What one face of a DUF4314 domain asks of an antibody, mutation by mutation

The chemical problem here is a mixed surface. The target, a DUF4314 domain-containing protein, offers exposed greasy side chains, including a tryptophan, right beside a pair of aspartates, with a small, mostly uncharged proline-threonine-glycine stretch nearby. A binder has to cover the grease without leaving charges stranded, and still answer the acids. The binding effects discussed here, like the structures, come from computation and not from experiment.

Target sequence: MKPISKERLAHLRKQYPAGARVQLLWMDDMQAPPTGTKGTVWGVDDTGSIMVQWDNGSSLNVVYGIDSCKVIDEKSREEA

Starting antibody Fv, heavy then light chain: VH: QVQLVQSGAEVKKPGASVKVSCKASGYTFTDRYIHWVRQAPGQGLEYMGWIKPKDGTTNYAQKFQGRVTMTRDTSISTVYMEVRRLRSDDTAVYYCATSDSPLSVWGQGTLVTVSS VL: DIVMTQSPSSLSASVGDRVTITCRASQNIQLDLHWYQHEPGKAPKLLIYAADVLHGGVTSRFSGSGSGTDFTLTISTLQPEDFATYYCLQFYKNSVTFGGGTKVDIK

H: and L: mark the antibody's heavy and light chains, numbered straight along each chain; residues without a prefix belong to the target. The greasy part is Leu25, Trp26, Met30 and Ile66, the acids are Asp28 and Asp29, and the neutral stretch is Pro34 to Thr37. In the starting model, the heavy chain covered mainly Trp26, Asp28 and Met30, while the light chain reached Leu25, Trp26, Met30 and the neutral stretch. Each step below was tested on the parent sequence, meaning the best design at that point.

1. Step 1 was H:S99L + L:A50V, one mutation in CDR-H3 and one in CDR-L2. Together they were expected to reduce affinity sharply, so the parent sequence stayed. H:Ser99 had hydrogen-bonded to Asp28 and, through its backbone, to Trp26, while L:Ala50 packed against Leu25. The variant gave no trustworthy model of its contacts. A likely factor is that leucine cannot replace the serine hydroxyl facing an acid, though the valine may share the blame.

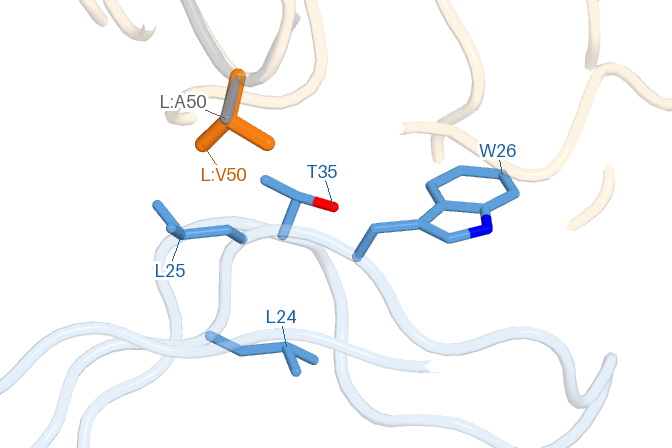
Close-up of L:A50V laid onto the earlier design's pose, with the old side chain gray, the new one orange, and target residues Leu24, Leu25, Trp26 and Thr35 blue. Here and below, any dashes link polar atoms that lie close in one sampled model; the discussion ignores those that don't recur across predictions.

2. Step 2 combined H:S101G (CDR-H3), L:D32G (CDR-L1) and L:S95N (CDR-L3). This set was expected to enhance affinity and became the parent sequence. H:Ser101 had only grazed Trp26, as did the glycine, and position L:95 had no lasting contact either way. L:Asp32 had packed on Thr35 and hydrogen-bonded to it; L:Gly32 merely brushed it. Elsewhere, H:Tyr33 gained a backbone hydrogen bond to Asp28 and packing on Asp29, and H:Ser99 packed on Trp26. Perhaps removing a charge from beside neutral Thr35 outweighed the lost bond.

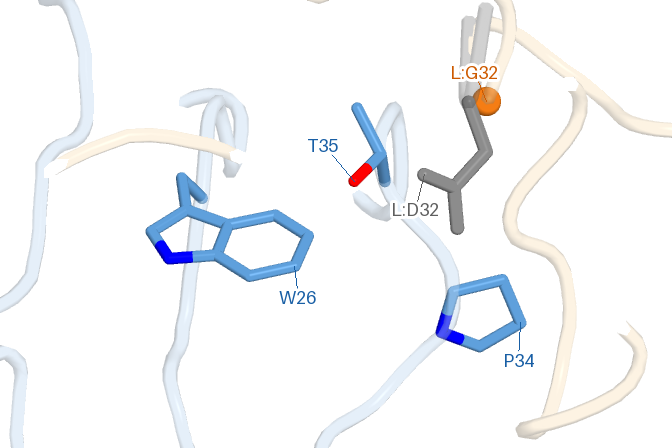
Close-up of L:D32G beside target residues Trp26, Pro34 and Thr35.

3. Step 3 was H:G101S + L:G32D, which restored the original residues at those positions and left L:Asn95 in place. It was expected to reduce affinity, and the parent sequence was kept. L:Asp32 recovered its packing and hydrogen bond on Thr35, while H:Ser101 still only skimmed Trp26. So the glycine pair accounted for at least part of the previous gain, although the two were not separated. The visible contacts alone would have suggested the opposite result.

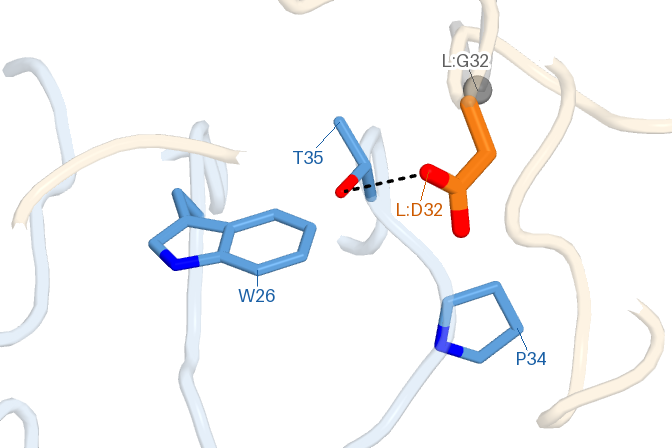
Close-up of L:G32D beside target residues Trp26, Pro34 and Thr35.

4. In step 4, L:G32N (CDR-L1), L:Y49R (framework) and L:V53Y (CDR-L2) went in together. A large drop in affinity was expected, and the parent sequence did not change. L:Tyr49 and L:Val53 had both packed on Leu25, and L:Gly32 had lightly touched Thr35. The new contacts could not be modelled reliably. Placing a charged arginine against greasy Leu25 is a plausible cause, but the other two mutations cannot be cleared.

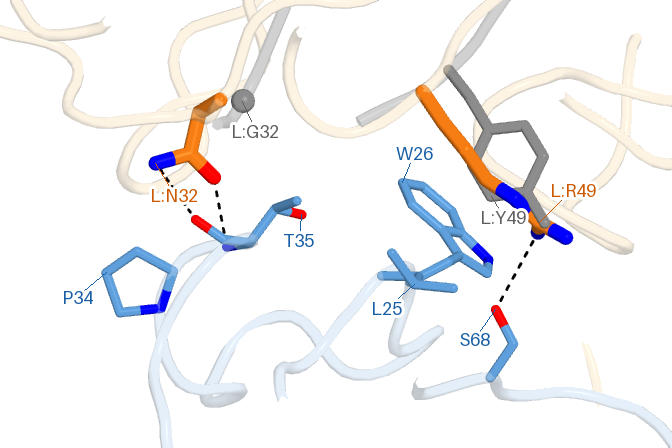
Close-up of L:Y49R and L:G32N near target residues Leu25, Trp26, Pro34, Thr35 and Ser68.

5. Step 5 joined H:Y33K (CDR-H1), L:Q30D (CDR-L1) and L:F91V (CDR-L3). The trio was expected to reduce affinity severely and was dropped. H:Tyr33 had packed on Asp28 and Asp29, with its side chain hydrogen-bonded to the backbone of Met30. L:Phe91 had packed on Trp26. L:Gln30 had packed on Pro34 and hydrogen-bonded to Thr37 and the backbone of Thr35. No dependable pose showed what replaced these. One candidate reason is the negative charge brought to a neutral stretch by L:Asp30.

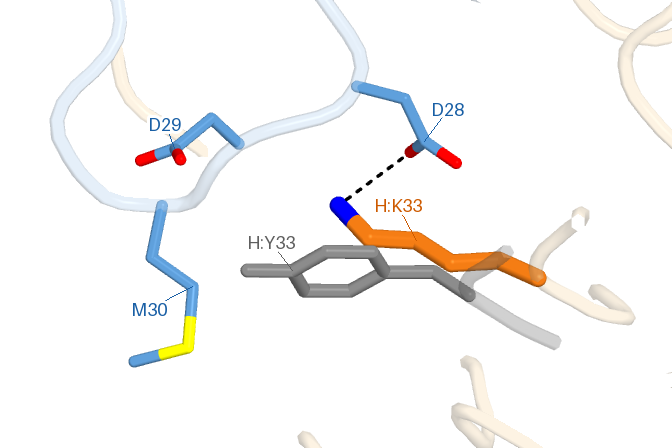
Close-up of H:Y33K beside target residues Asp28, Asp29 and Met30.

6. Step 6 was H:Y33F (CDR-H1) + H:D100L (CDR-H3) + L:Q30E (CDR-L1). Again affinity was expected to fall steeply, leaving the parent sequence in place. Phenylalanine kept the ring of H:Tyr33 but not the hydroxyl that had bonded to the Met30 backbone. H:Asp100 had made only slight contact with Trp26 and Ile66. The model could not settle the new interface. As in step 5, an acid had replaced neutral L:Gln30, which may be the common problem, though neither step isolated it.

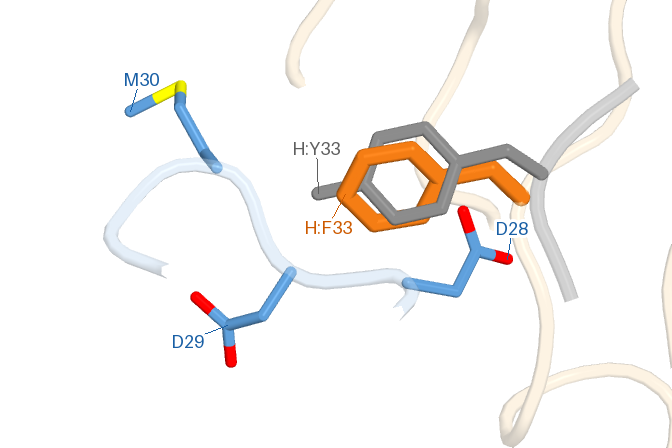
Close-up of H:Y33F beside target residues Asp28, Asp29 and Met30.

7. Step 7 brought in H:P102Y (CDR-H3), L:Y49F (framework) and L:N94Y (CDR-L3). The combination was expected to reduce affinity by a wide margin, so it was not carried forward. H:Pro102 had packed on Trp26 and L:Tyr49 on Leu25, while the L:Asn94 side chain had packed on Met30 and bonded to its backbone. The replacement contacts were left unresolved. Two much larger side chains at H:102 and L:94 may have been hard to fit, but the step does not say which mutation mattered.

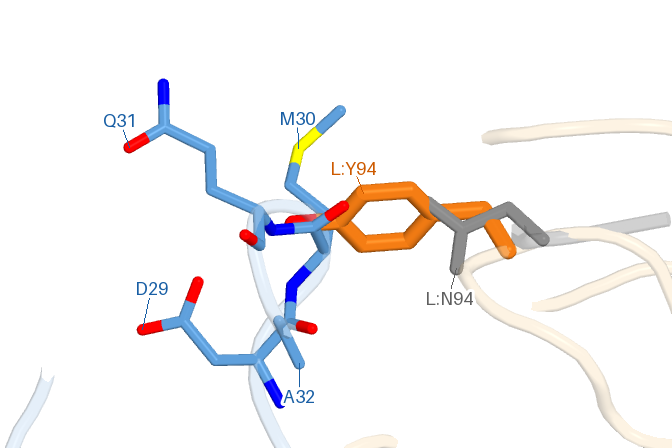
Close-up of L:N94Y laid onto the earlier design's pose, near target residues Asp29, Met30, Gln31 and Ala32.

8. Step 8 tried H:Y33W (CDR-H1) with L:Y49F (framework) and L:N94D (CDR-L3). It was expected to cost a great deal of affinity, and the parent sequence held. Tryptophan replaced the H:Tyr33 hydroxyl that had reached the Met30 backbone, L:Phe49 lacked the hydroxyl of L:Tyr49, and L:Asp94 took over from the asparagine bonded to Met30. No usable pose came out. Adding an acid close to Asp28 and Asp29 could plausibly cause repulsion, but that remains one suspect among the three.

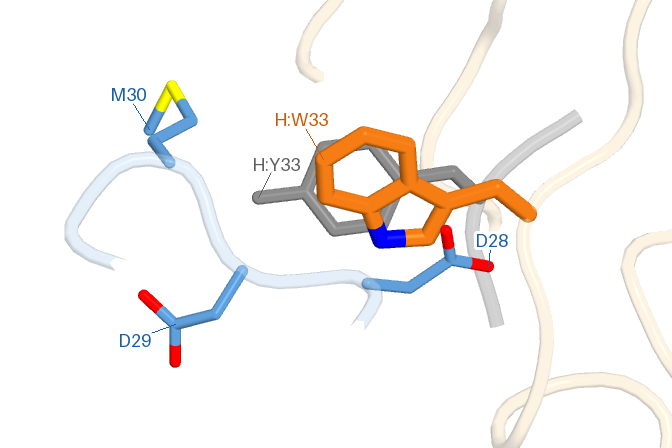
Close-up of H:Y33W beside target residues Asp28, Asp29 and Met30.

9. Step 9 changed neighbors in CDR-H3, H:G101H + H:P102I. The pair was expected to reduce affinity heavily and was rejected. Here the model did show contacts, and they looked modestly changed: H:His101 brushed Trp26 and Ser68, H:Ile102 still packed on Trp26 as the proline had, and H:Asp31 lost its packing on Ile66. That seems too little to explain so large a drop. The bulk of histidine where glycine had been is a possible contributor.

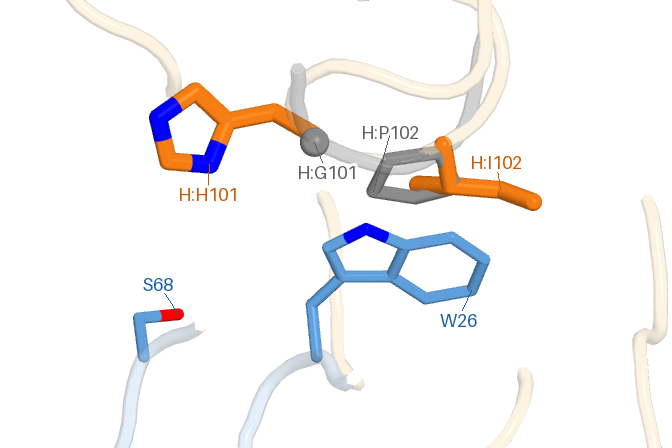
Close-up of H:P102I and H:G101H near target residues Trp26 and Ser68.

10. Step 10 paired L:G32S (CDR-L1) with L:K93I (CDR-L3). Affinity was expected to stay about level, so the parent sequence remained. The L:Ser32 side chain gained a hydrogen bond to the backbone of Thr35, where glycine had made only faint contact. L:Ile93 packed on Pro34 just as L:Lys93 had. The extra bond brought no predicted net benefit, perhaps because a polar hydroxyl gives up contact with water to form it.

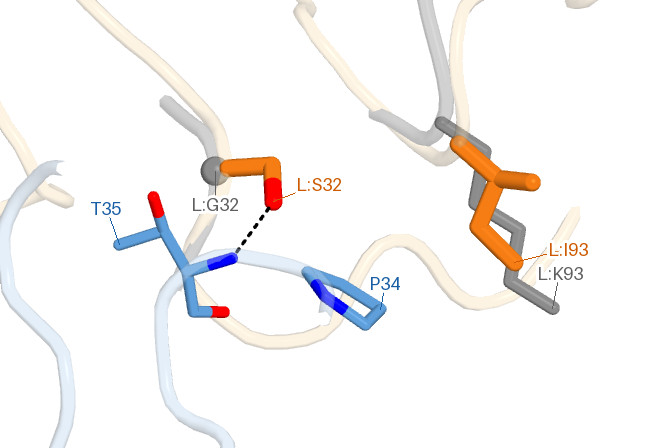
Close-up of L:G32S and L:K93I beside target residues Pro34 and Thr35.

11. Step 11 consisted of H:D100Q (CDR-H3), L:Q30P (CDR-L1) and L:K93G (CDR-L3). A big reduction in affinity was expected, and nothing was carried forward. L:Gln30 had bonded to Thr35 and Thr37 and packed on Pro34, where L:Lys93 also packed; H:Asp100 had made only light contact with Trp26 and Ile66. The new arrangement could not be trusted. Proline is a stiff residue and may have disturbed the CDR-L1 loop, though the other changes were not ruled out.

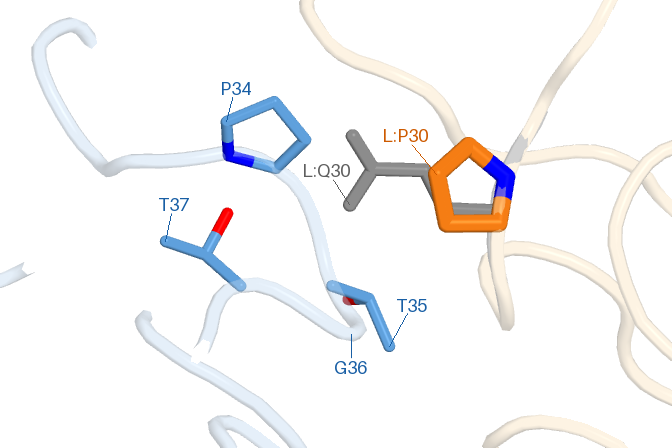
Close-up of L:Q30P near target residues Pro34, Thr35, Gly36 and Thr37.

12. Step 12 was H:G101A (CDR-H3) + L:V96I (CDR-L3). It was expected to leave affinity essentially unchanged, and the parent sequence was retained. H:Ala101 skimmed Trp26 much as glycine had, and position L:96 lacked a steady target contact before and after. Packing of H:Ser99 on Trp26 and of L:Asn94 on Met30 disappeared from the model, without a matching predicted penalty. Small, uncharged changes at the edge of the contact area fit a neutral result.

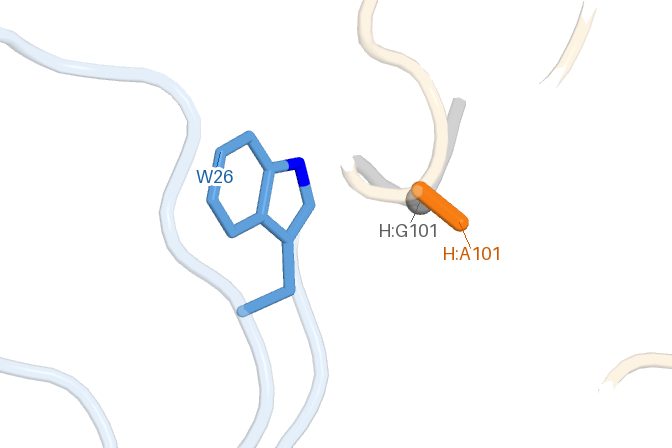
Close-up of H:G101A beside target residue Trp26.

13. Step 13 put H:Y33P (CDR-H1) together with L:F91R (CDR-L3). The expected affinity was about the same, so the parent sequence stayed. H:Pro33 still packed on Asp28 but lost the tyrosine's hydrogen bonds and its contact with Asp29. L:Arg91 kept packing on Trp26 and added a salt bridge to Asp28 and a side-chain bond to the backbone of Asp29. H:His35 and H:Trp50 also gained contacts with the acidic pair, while the H:Ser99 backbone bond to Trp26 was lost. The attraction between arginine and aspartate may have offset those losses.

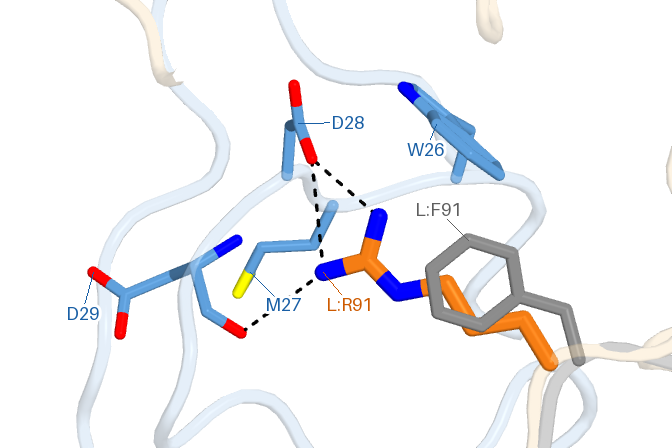
Close-up of L:F91R near target residues Trp26, Met27, Asp28 and Asp29.

14. Step 14 was H:D100R (CDR-H3) + L:Q30P (CDR-L1). It was expected to reduce affinity strongly, and the parent sequence carried on. H:Asp100 had only light contact with Trp26 and Ile66, whereas L:Gln30 had been well engaged with the neutral stretch. The variant's contacts could not be assigned. L:Q30P had now appeared in two steep predicted losses, here without L:K93G, which makes the stiff proline a stronger suspect, though still not an isolated one.

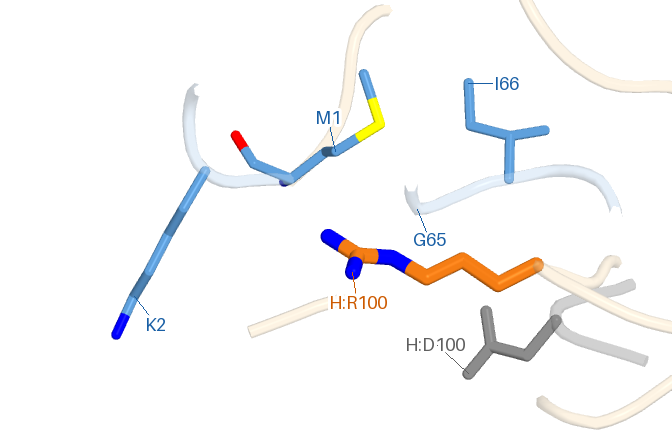
Close-up of H:D100R near target residues Met1, Lys2, Gly65 and Ile66.

15. Step 15 combined H:G101A (CDR-H3) and L:Q30M (CDR-L1). No real change in affinity was expected, and the parent sequence was kept. H:Ala101 again just grazed Trp26. L:Met30 gave up the glutamine's hydrogen bonds to Thr35 and Thr37, but packed on Pro34 and also on Gly36. Greasy contact probably made up for the lost polar contact, which suggests those bonds were not essential.

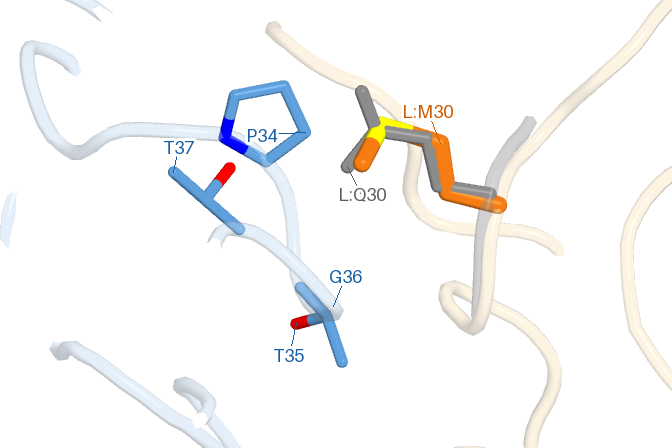
Close-up of L:Q30M beside target residues Pro34, Thr35, Gly36 and Thr37.

16. Step 16 used H:D100I (CDR-H3) + L:Q30M (CDR-L1). The pair was expected to enhance affinity and became the new parent sequence. L:Met30 packed on Pro34 and Gly36, as in step 15. H:Ile100 packed firmly on Ile66, where the aspartate had made only slight contact. H:Arg32 gained a salt bridge to Asp67, H:His35 a hydrogen bond to Asp28, and L:His34 packing on Trp26; some contacts from H:Tyr33, H:Ser99 and L:Lys93 were lost. Because L:Q30M had been neutral alongside H:G101A, the greasy match between isoleucines is the likelier source of the gain, though not a proven one.

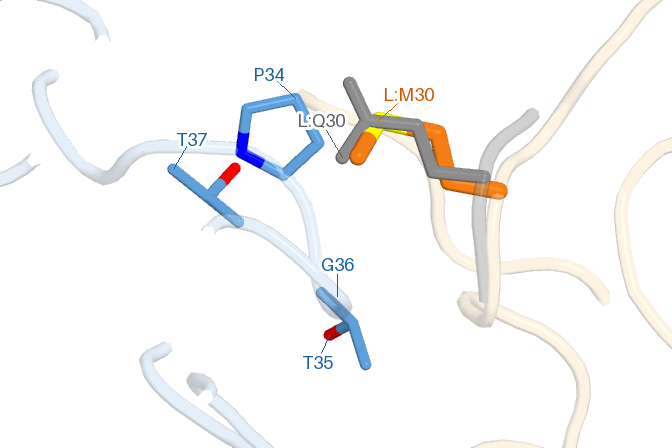
Close-up of L:Q30M in the step 16 pair, beside target residues Pro34, Thr35, Gly36 and Thr37.

17. Step 17 introduced H:Y27F (CDR-H1), L:V53T (CDR-L2) and L:F91W (CDR-L3). Together they were expected to enhance affinity, and they were carried forward. H:Tyr27 had barely met Met1, and phenylalanine made no steady contact. L:Thr53 touched Leu25 more lightly than valine had. L:Trp91 packed on Trp26, though the earlier packing on Asp28 was gone. H:Arg32 switched its salt bridge from Asp67 to Asp28, and L:Tyr49 now packed on Trp26 too. A larger aromatic surface against Trp26 is a reasonable explanation, but the three mutations were never separated.

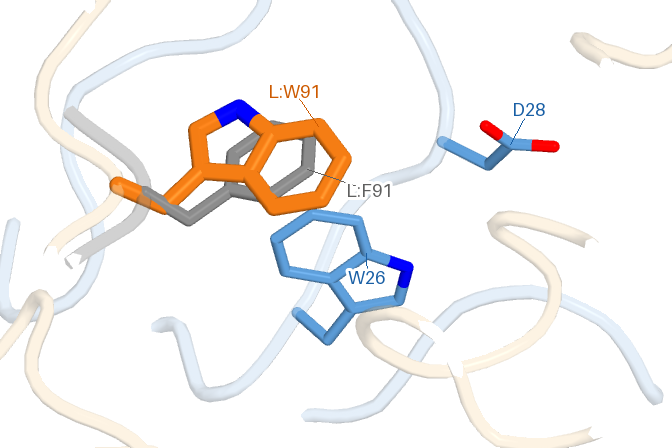
Close-up of L:F91W beside target residues Trp26 and Asp28.

The step 17 sequence was the best overall, with a predicted affinity far above that of the starting design.

Final design, heavy then light chain: VH: QVQLVQSGAEVKKPGASVKVSCKASGFTFTDRYIHWVRQAPGQGLEYMGWIKPKDGTTNYAQKFQGRVTMTRDTSISTVYMEVRRLRSDDTAVYYCATSIGPLSVWGQGTLVTVSS VL: DIVMTQSPSSLSASVGDRVTITCRASQNIMLGLHWYQHEPGKAPKLLIYAADTLHGGVTSRFSGSGSGTDFTLTISTLQPEDFATYYCLQWYKNNVTFGGGTKVDIK

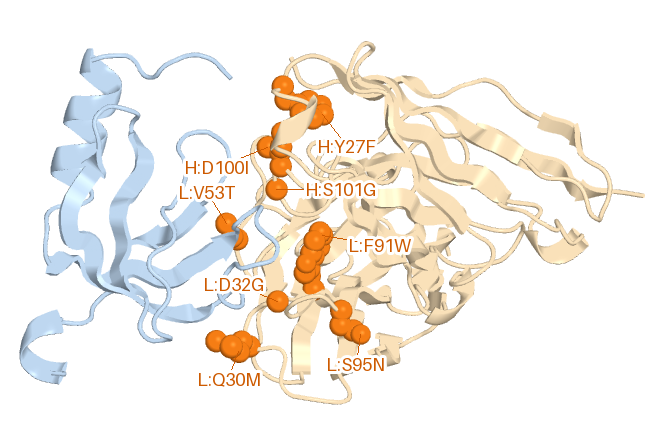
The whole final complex, with the target pale blue, the binder pale orange, and the side chains that differ from the start shown as orange spheres.

What does this target want from a binder? The predictions favor grease on grease, with polar groups kept for the acids. Against Trp26, they favor a broad aromatic at L:91, supported by H:Pro102 and L:Tyr49. Arginine at L:91 was also tolerated alongside H:Y33P, probably because Asp28 is close by. Against Ile66, a greasy H:100 such as isoleucine looks best; leucine appeared only in a losing trio, so it remains unjudged.

Near Asp28, the final model relies on H:Arg32 and H:Ser99. H:Tyr33 bonds to the Met30 backbone and is a sensible residue to keep, yet proline there was neutral when paired with L:F91R, so it is not strictly required. Next to the neutral stretch, L:30 suits methionine or glutamine. Acids and proline there appeared only in steep predicted losses, always with other mutations. Position L:32 favors something small and uncharged: glycine or serine over aspartate. H:101 also seems to prefer glycine or alanine, with histidine a risk.

L:Tyr49, L:Ala50 and L:Asn94 are best left alone, since every set that altered them was predicted to do much worse, though none was tested by itself. The broader caution is that an added hydrogen bond did not reliably mean a better prediction here. Matching greasy surface and avoiding misplaced charge were the more consistent guides.